Q: The target is lipoprotein LppJ from Mycobacteriaceae: MIWMAAKTSASATIAAATLTLVVPVGCAHAVPPPPKVPSSQQEAQDTVLRYLQRTVDGLPSGTVLDSTDFRGGGNLACDDNFTGPGKPPTEYEYWTHVNGPAGTNPDDLVTAVGETWRSWGLTVVERDDFRKPNRFGYPPDSYRLQIKGPGRPGYPPTLIVSSPCLPGDLVRNDIPAPSVIKQTTPGK

The starting minibinder is: MVTLKDSGLKGIRLIDENNRSVVPRSITFNPKEIKYSEDLDVYIVKAKDKDGKELIAKIPPKG

In silico complex, binder last:
Amino acid sequence: MIWMAAKTSASATIAAATLTLVVPVGCAHAVPPPPKVPSSQQEAQDTVLRYLQRTVDGLPSGTVLDSTDFRGGGNLACDDNFTGPGKPPTEYEYWTHVNGPAGTNPDDLVTAVGETWRSWGLTVVERDDFRKPNRFGYPPDSYRLQIKGPGRPGYPPTLIVSSPCLPGDLVRNDIPAPSVIKQTTPGK
Amino acid sequence: MVTLKDSGLKGIRLIDENNRSVVPRSITFNPKEIKYSEDLDVYIVKAKDKDGKELIAKIPPKG
């Protein structure tokens, strides 16, 4: 949509859409709502886990998300340059390995994750500014999905799901999350 | 030592001595001490908050 074009500071881009144009200011309900902010830490964590569960359920039978070495999710700063009063705006992000059945090629898991997200109707891209193979999925609720192949042979790919930012005063550090997520339905 | 702001790094998870994620206002670290973890596929470095508390920064690779 239009707001992304306005953010392009690389500059040589999209002249056009000086489109702020178009929509009369007085038509308040015609303005799309801002990206949804989770109403609580619990909601952010539940939604992240729901994306992870849905993802693994679309992968080959026997696939497991194993976050033991990452201890699941954690909070991180949305704005590394925050100087305002109070607690910094914060997002919740879950990091996990994707362990396929024996003999599974890690790159095929990256492809399968991308196809799983496409089957939900999401825009899914491979980004040139990240190590390939990779896939990035963009749900309409502004959560972010990404998977990257391993940095070395013999290692699994890493799947990351991130919430939108929460105001700092909503952030909690005491809500546990599972370290291992198994399929709840037979995978493909 | 550099600050997080001056480093240009994004998406950094900061871990305290109890292995809990924390979000301090500022941190510093030595870029020459960054090491790659094959097991985690992340870069790891010791960092300090403004009060000198030691943290571990985990930095996802970009490429």
């Amino acid at each position: 949509m239009i707001w992304m074009a306005a953010k392009t500071s690389a500059s040589a881009t999209i002249a056009a859409a000086t489109l702020t144009l178009v929509v009369p200011v007085g038509c308040a309900h015609a303005v799309p709502p801002p990206p949804k902010v989770p109403s609580s830490q619990q909601e952010a964590q539940d939604t992240v886990l729901r994306y992870l569960q849905r993802t693994v359920d679309g992968l080959p039978s026997g696939t497991v998300l194993d976050s033991t070495d990452f201890r699941g999710g954690g909070n991180l700063a949305c704005d590394d340059n925050f100087t305002g009063p109070g607690k910094p705006p914060t997002e919740y992000e879950y990091w996990t390995h994707v362990n396929g059945p024996a003999g599974t090629n890690p790159d095929d898991l990256v492809t399968a994750v991308g196809e799983t997200w496409r089957s939900w109707g999401l825009t899914v891209v491979e980004r040139d500014d990240f190590r390939k193979p990779n896939r990035f999925g963009y749900p309409p609720d502004s959560y972010r999905l990404q998977i990257k192949g391993p940095g070395r042979p013999g290692y699994p790919p890493t799947l990351i799901v991130s919430s939108p930012c929460l105001p700092g005063d909503l952030v909690r550090n005491d809500i546990p999350a599972p370290s291992v997520i198994k399929q709840t339905t037979p995978g493909k | 030592m550099v600050t997080l702001k001056d480093s240009g790094l994004k998406g950094i998870r900061l871990i305290d001595e109890n292995n809990r994620s924390v979000v301090p206002r500022s941190i510093t670290f030595n870029p020459k001490e960054i090491k790659y973890s094959e097991d985690l596929d992340v870069y790891i470095v010791k960092a300090k908050d403004k009060d000198g508390k030691e943290l571990i920064a985990k930095i996802p690779p970009k490429g």

A: Every structure and every effect on binding here is a computed prediction, not a measurement.

Q: Is the p.Tyr36Arg/p.Asp39Leu mutant an improvement or a regression over the start?

A: A large predicted regression, so the start stays. The binder's strand residue Tyr36 grazes target Gly151, while its loop residue Asp39 touches target Tyr155 and makes a backbone hydrogen bond to His97. The mutant cannot be placed reliably, and neither mutation can be blamed alone.

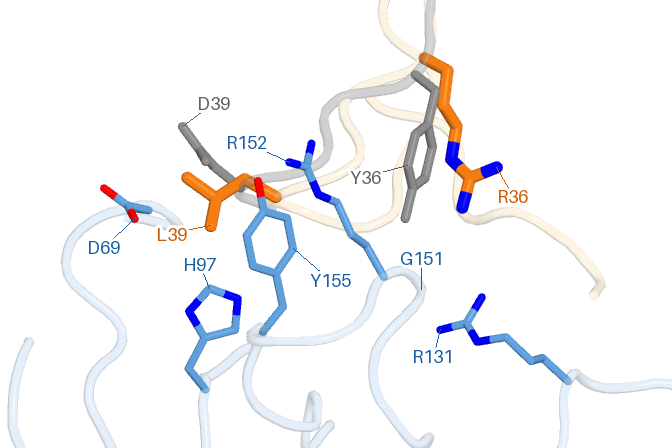
Mutations p.Tyr36Arg/p.Asp39Leu, with old side chains gray, new ones orange, and target residues including His97, Gly151 and Tyr155 blue. In every panel, a dashed line is a polar contact in that particular model; some don't hold up in repeat predictions, and the text doesn't count them.

Q: What does p.Lys5Arg do to binding?

A: It strengthens predicted binding and is carried forward. In the binder's first strand, Lys5 touches target Asn81, whereas Arg5 has no lasting partner. The benefit may be indirect: binder Ser7 and Lys10 now reach target Asp80, and Lys10 also meets Cys78, although binder Lys62 loses its salt bridge to target Asp129.

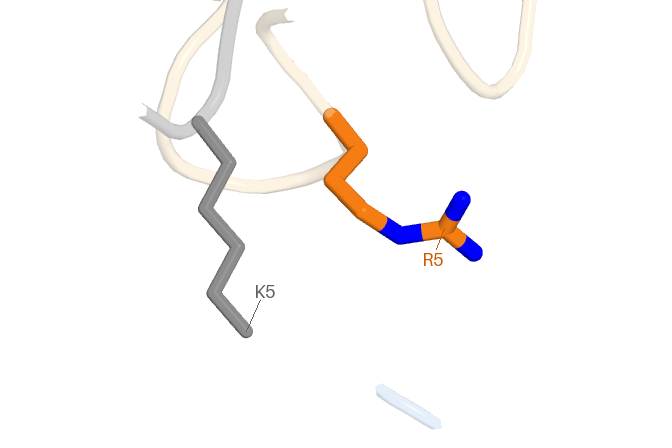
Mutation p.Lys5Arg, with the old binder overlaid on the new pose and no target residue near enough to draw.

Q: Does p.Arg25Ser/p.Leu40Asp leave binding unchanged?

A: No, predicted binding drops sharply, with no dependable pose. In the binder's loops, Arg25 lies against target Phe82 and Pro88 and hydrogen-bonds to the Gly84 backbone, while Leu40 meets target Asp69 and Phe70. Serine may be too short, and aspartate may repel Asp69, but their effects cannot be separated.

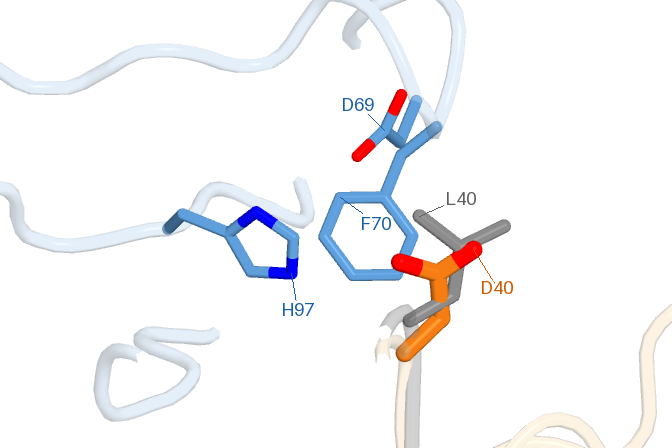
Mutation p.Leu40Asp beside target Asp69, Phe70 and His97.

Q: Is p.Glu38Leu an improvement or a regression over the best design so far?

A: A severe computed regression. Binder Glu38, in a loop, rests against target Arg152 and Tyr155 and forms a salt bridge with that arginine. Leucine cannot pair with the charge, which may explain why no convincing complex emerges.

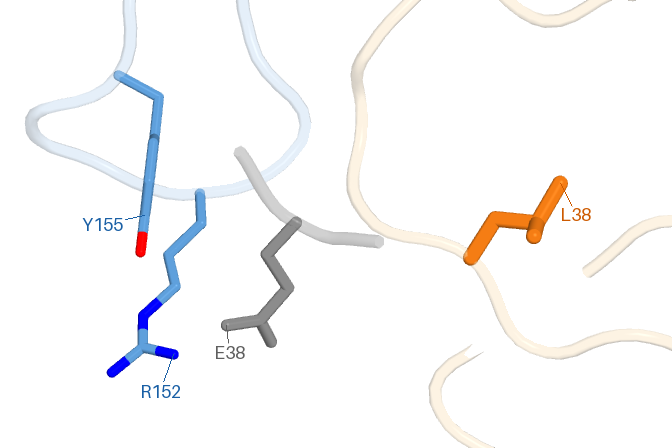
Mutation p.Glu38Leu overlaid on the earlier pose, with target Arg152 and Tyr155.

Q: What does p.Glu38Thr do to binding?

A: It greatly weakens predicted binding, again leaving the placement uncertain. Threonine is polar, but it is uncharged and probably too short to replace glutamate against target Arg152.

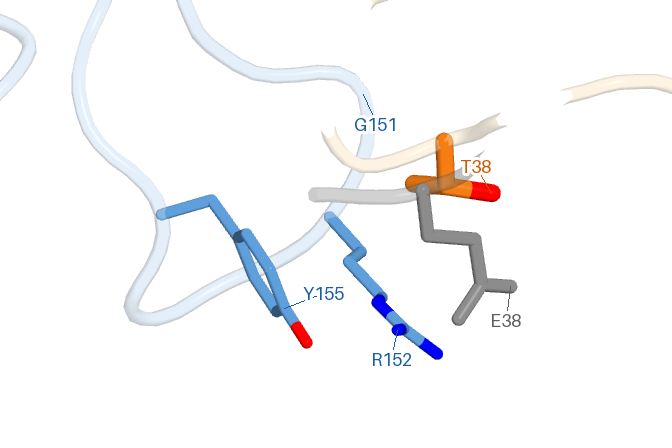
Mutation p.Glu38Thr with target Gly151, Arg152 and Tyr155.

Q: Does p.Ser21Thr leave binding unchanged?

A: No, modelled binding falls steeply. The binder's loop residue Ser21 sits against Gly74 in a target strand. An extra methyl group might crowd this close approach, though there is no trustworthy mutant pose to show it.

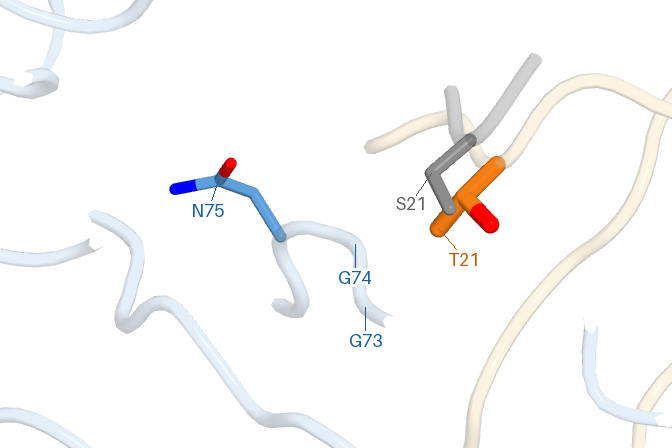
Mutation p.Ser21Thr beside target Gly73, Gly74 and Asn75.

Q: Is p.Val23Tyr a step forward or back?

A: A long step back in the predictions. Binder Val23, also in a loop, nestles against target Asn75, Leu76 and Thr90. The mutant has no clear docking position, plausibly because the aromatic ring is too bulky for a site that suits valine.

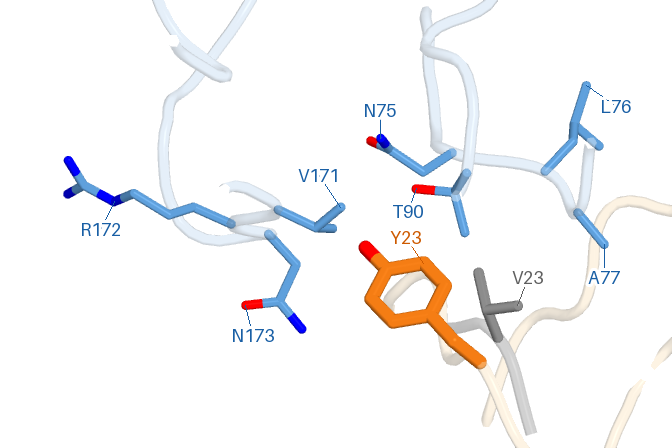
Mutation p.Val23Tyr with target residues including Asn75, Leu76 and Thr90.

Q: What does p.Glu38Gln/p.Lys62Tyr do to binding?

A: It weakens predicted binding. Binder Gln38 still reaches target Arg152, but a hydrogen bond replaces the salt bridge and the Tyr155 contact goes. Near the binder's C-terminus, Tyr62 touches target Phe130 as lysine does. Losing the charge pair is a plausible cause, though either mutation could contribute.

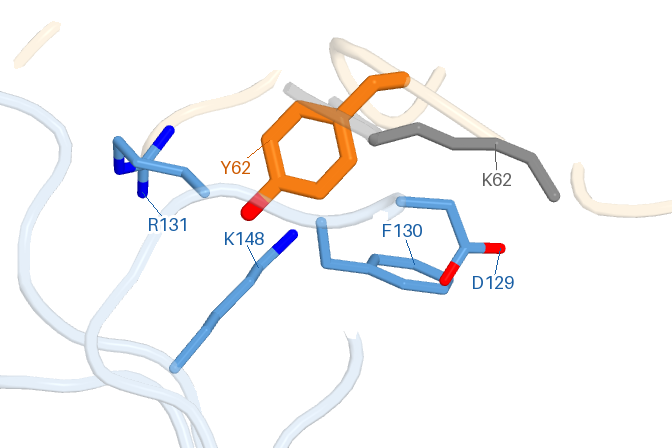
Mutation p.Lys62Tyr with target Asp129, Phe130, Arg131 and Lys148.

Q: Does p.Leu40Ile leave binding unchanged?

A: No, computed binding is far weaker. Isoleucine meets the same target residues, Asp69 and Phe70, so local contacts do not explain it. Farther away, binder Arg5 picks up target Asn81, while binder Ser7 and Lys10 let go of the target's Cys78 and Asp80 patch. Branching nearer the backbone may alter how the binder sits.

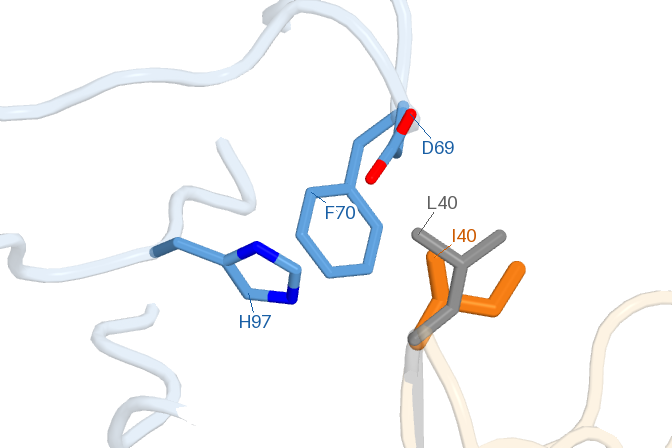
Mutation p.Leu40Ile beside target Asp69, Phe70 and His97.

Q: Is the p.Asp39Lys mutant an improvement or a regression?

A: A predicted improvement, and it becomes the best design so far. Binder Asp39 puts a negative charge near target Asp69. Lysine forms a salt bridge there instead, keeping the backbone hydrogen bond to target His97 and the contact with Tyr155. Turning repulsion into attraction likely explains the gain.

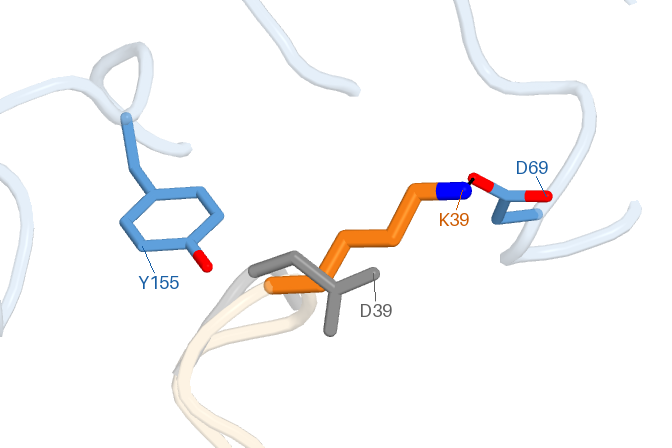
Mutation p.Asp39Lys with target Asp69 and Tyr155.

Q: What does p.Gly11Asn do to binding?

A: It weakens modelled binding considerably. The binder's loop residue Gly11 skims target Leu76, Ala77 and Trp95, and asparagine only brushes Leu76, Glu91 and Trp95. Despite new contacts from binder Leu4, Arg5 and Val23, its Ser7 and Lys10 again leave the target's Asp80 loop. Glycine's flexibility may help position those neighbors.

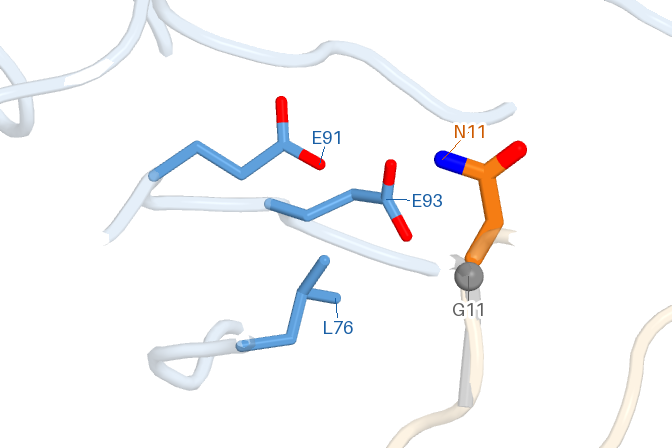
Mutation p.Gly11Asn with target Leu76, Glu91 and Glu93.

Q: Does p.Tyr36Pro leave binding unchanged?

A: No, predicted binding goes far down, and no reliable pose remains. Binder Tyr36 has only a glancing contact with target Gly151, so its role may be structural. Proline removes both the aromatic ring and a backbone hydrogen-bond donor, which could disrupt the strand leading into the binder's Glu38 loop.

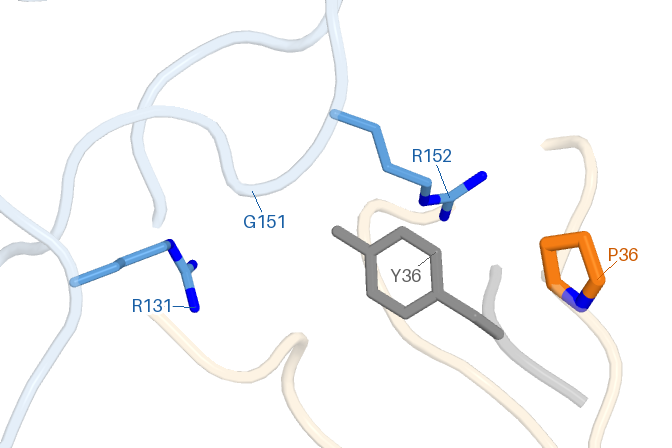
Mutation p.Tyr36Pro with target Arg131, Gly151 and Arg152.

Q: Does p.Arg13Leu/p.Leu40Ala improve on the best design so far or fall behind it?

A: It improves predicted binding, and both mutations are kept. In the binder's second strand, Arg13 hydrogen-bonds to the target backbone at Phe70, Gly72 and Gly73 and touches Gly73, Leu76 and Trp95. Leu13 gives up those bonds and lies against Gly73, Gly74 and Trp95, a surface that plausibly suits a nonpolar side chain.

Binder Ala40 still meets target Asp69 and Phe70, and takes over the backbone hydrogen bond to target His97 from binder Lys39. Binder Ser21 also gains a hydrogen bond to the target's Asn75 backbone, although binder Lys39 and Lys58 leave target Tyr155 and Trp95, respectively. Smaller side chains may allow a closer fit, but neither mutation can take the credit alone.

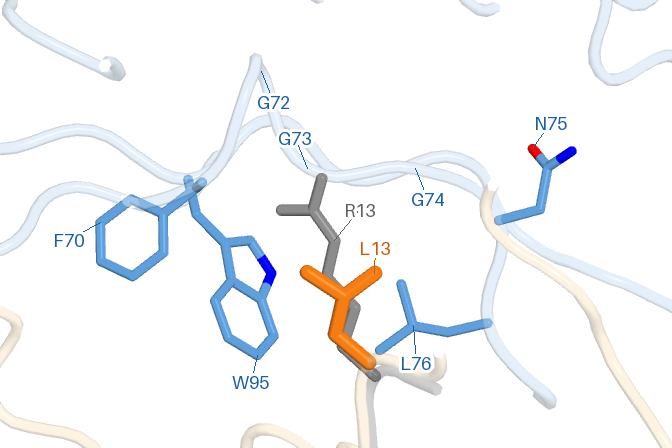
Mutation p.Arg13Leu with target residues including Phe70, Gly73, Gly74 and Trp95.

Q: What does p.Gly8Gln do to binding?

A: Nothing notable; predicted binding holds steady, and the mutation is not kept. Neither residue at this binder loop position makes lasting contact with the target, which may explain the tolerance.

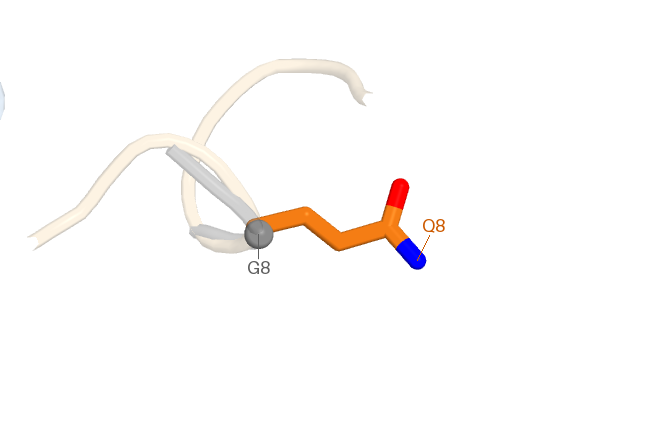
Mutation p.Gly8Gln, with no target residue near enough to draw.

Q: Does p.Leu9Pro/p.Arg25Pro leave binding unchanged?

A: No, computed binding goes down. At binder loop position 9, either residue just grazes target Ala77, but Pro25 loses arginine's hold on target Phe82, Gly84 and Pro88. Binder Lys10 also loses a salt bridge with target Asp80, while binder Ser7 gains hydrogen bonds to the nearby target backbone. The lost contacts may matter most, though either proline could distort its loop.

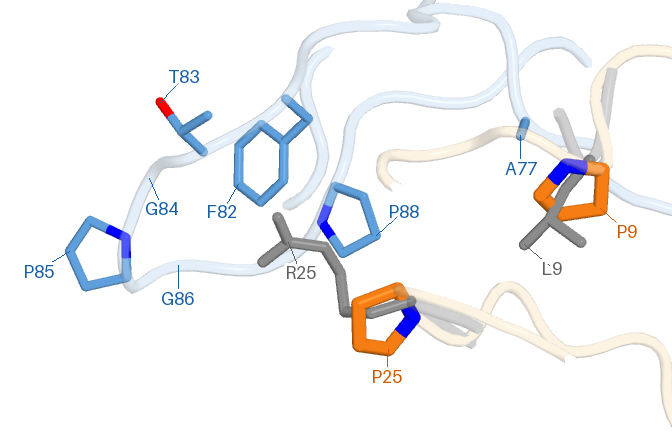
Mutations p.Leu9Pro/p.Arg25Pro with target residues including Ala77, Phe82, Gly84 and Pro88.

Q: Is p.Lys10Phe an improvement or a regression?

A: A large predicted regression. The binder's loop residue Lys10 touches target Cys78 and pairs with Asp80. With phenylalanine the pose shifts, and the ring meets target Phe130, Lys148 and Ile160 instead. Binder Ser7 leaves target Asp80, and binder Arg25 leaves target Phe82 and Pro88. The new contacts apparently do not compensate.

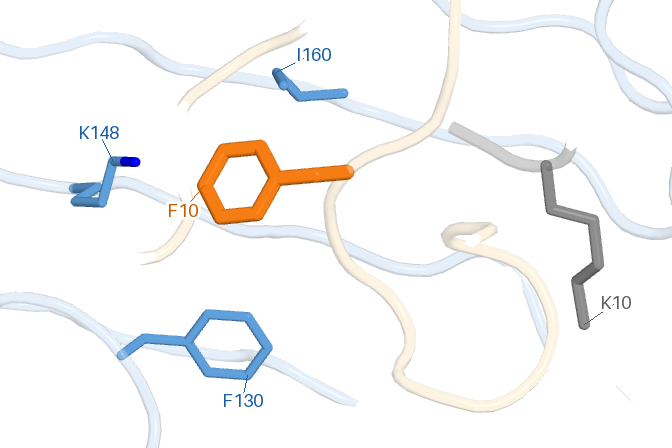
Mutation p.Lys10Phe, with the old binder overlaid on the new pose, beside target Phe130, Lys148 and Ile160.

Q: Which design is best overall?

A: The one carrying p.Lys5Arg/p.Arg13Leu/p.Asp39Lys/p.Leu40Ala, which has a confidently modelled interface and is predicted to bind far better than the start: MVTLRDSGLKGILLIDENNRSVVPRSITFNPKEIKYSEKADVYIVKAKDKDGKELIAKIPPKG

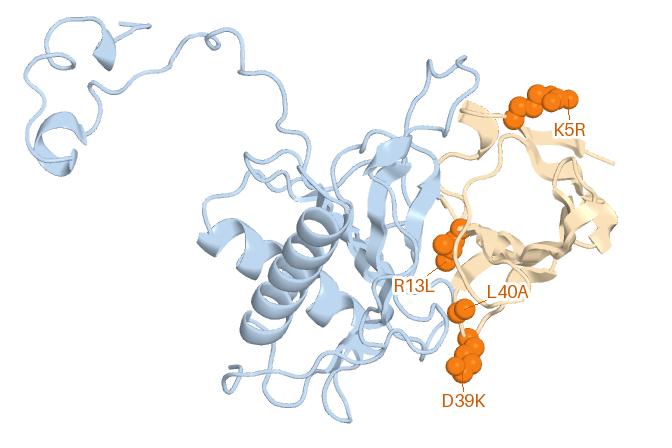
The whole final complex, with the target pale blue, the binder pale orange and side chains that differ from the start as orange spheres.

Q: What does this target want from a binder?

A: The predictions favor matched charges: binder Lys10, Lys39 and Lys62 opposite target Asp80, Asp69 and Asp129, and binder Glu38 and Asp41 opposite target Arg152 and Arg131. Single mutations support this at positions 10, 38 and 39. They also favor compact binder residues, Ser21 and Val23, along the target's Gly74 to Ala77 strand, and binder Leu13 together with Ala40 near target Trp95 and Phe70. Binder Arg25 reaches the target's Phe82 loop, while binder Arg5 seems to help indirectly.

On the binder, they disfavor extra bulk at 11, 21 or 23, phenylalanine at 10, a neutral residue at 38, isoleucine at 40 and proline in place of Tyr36.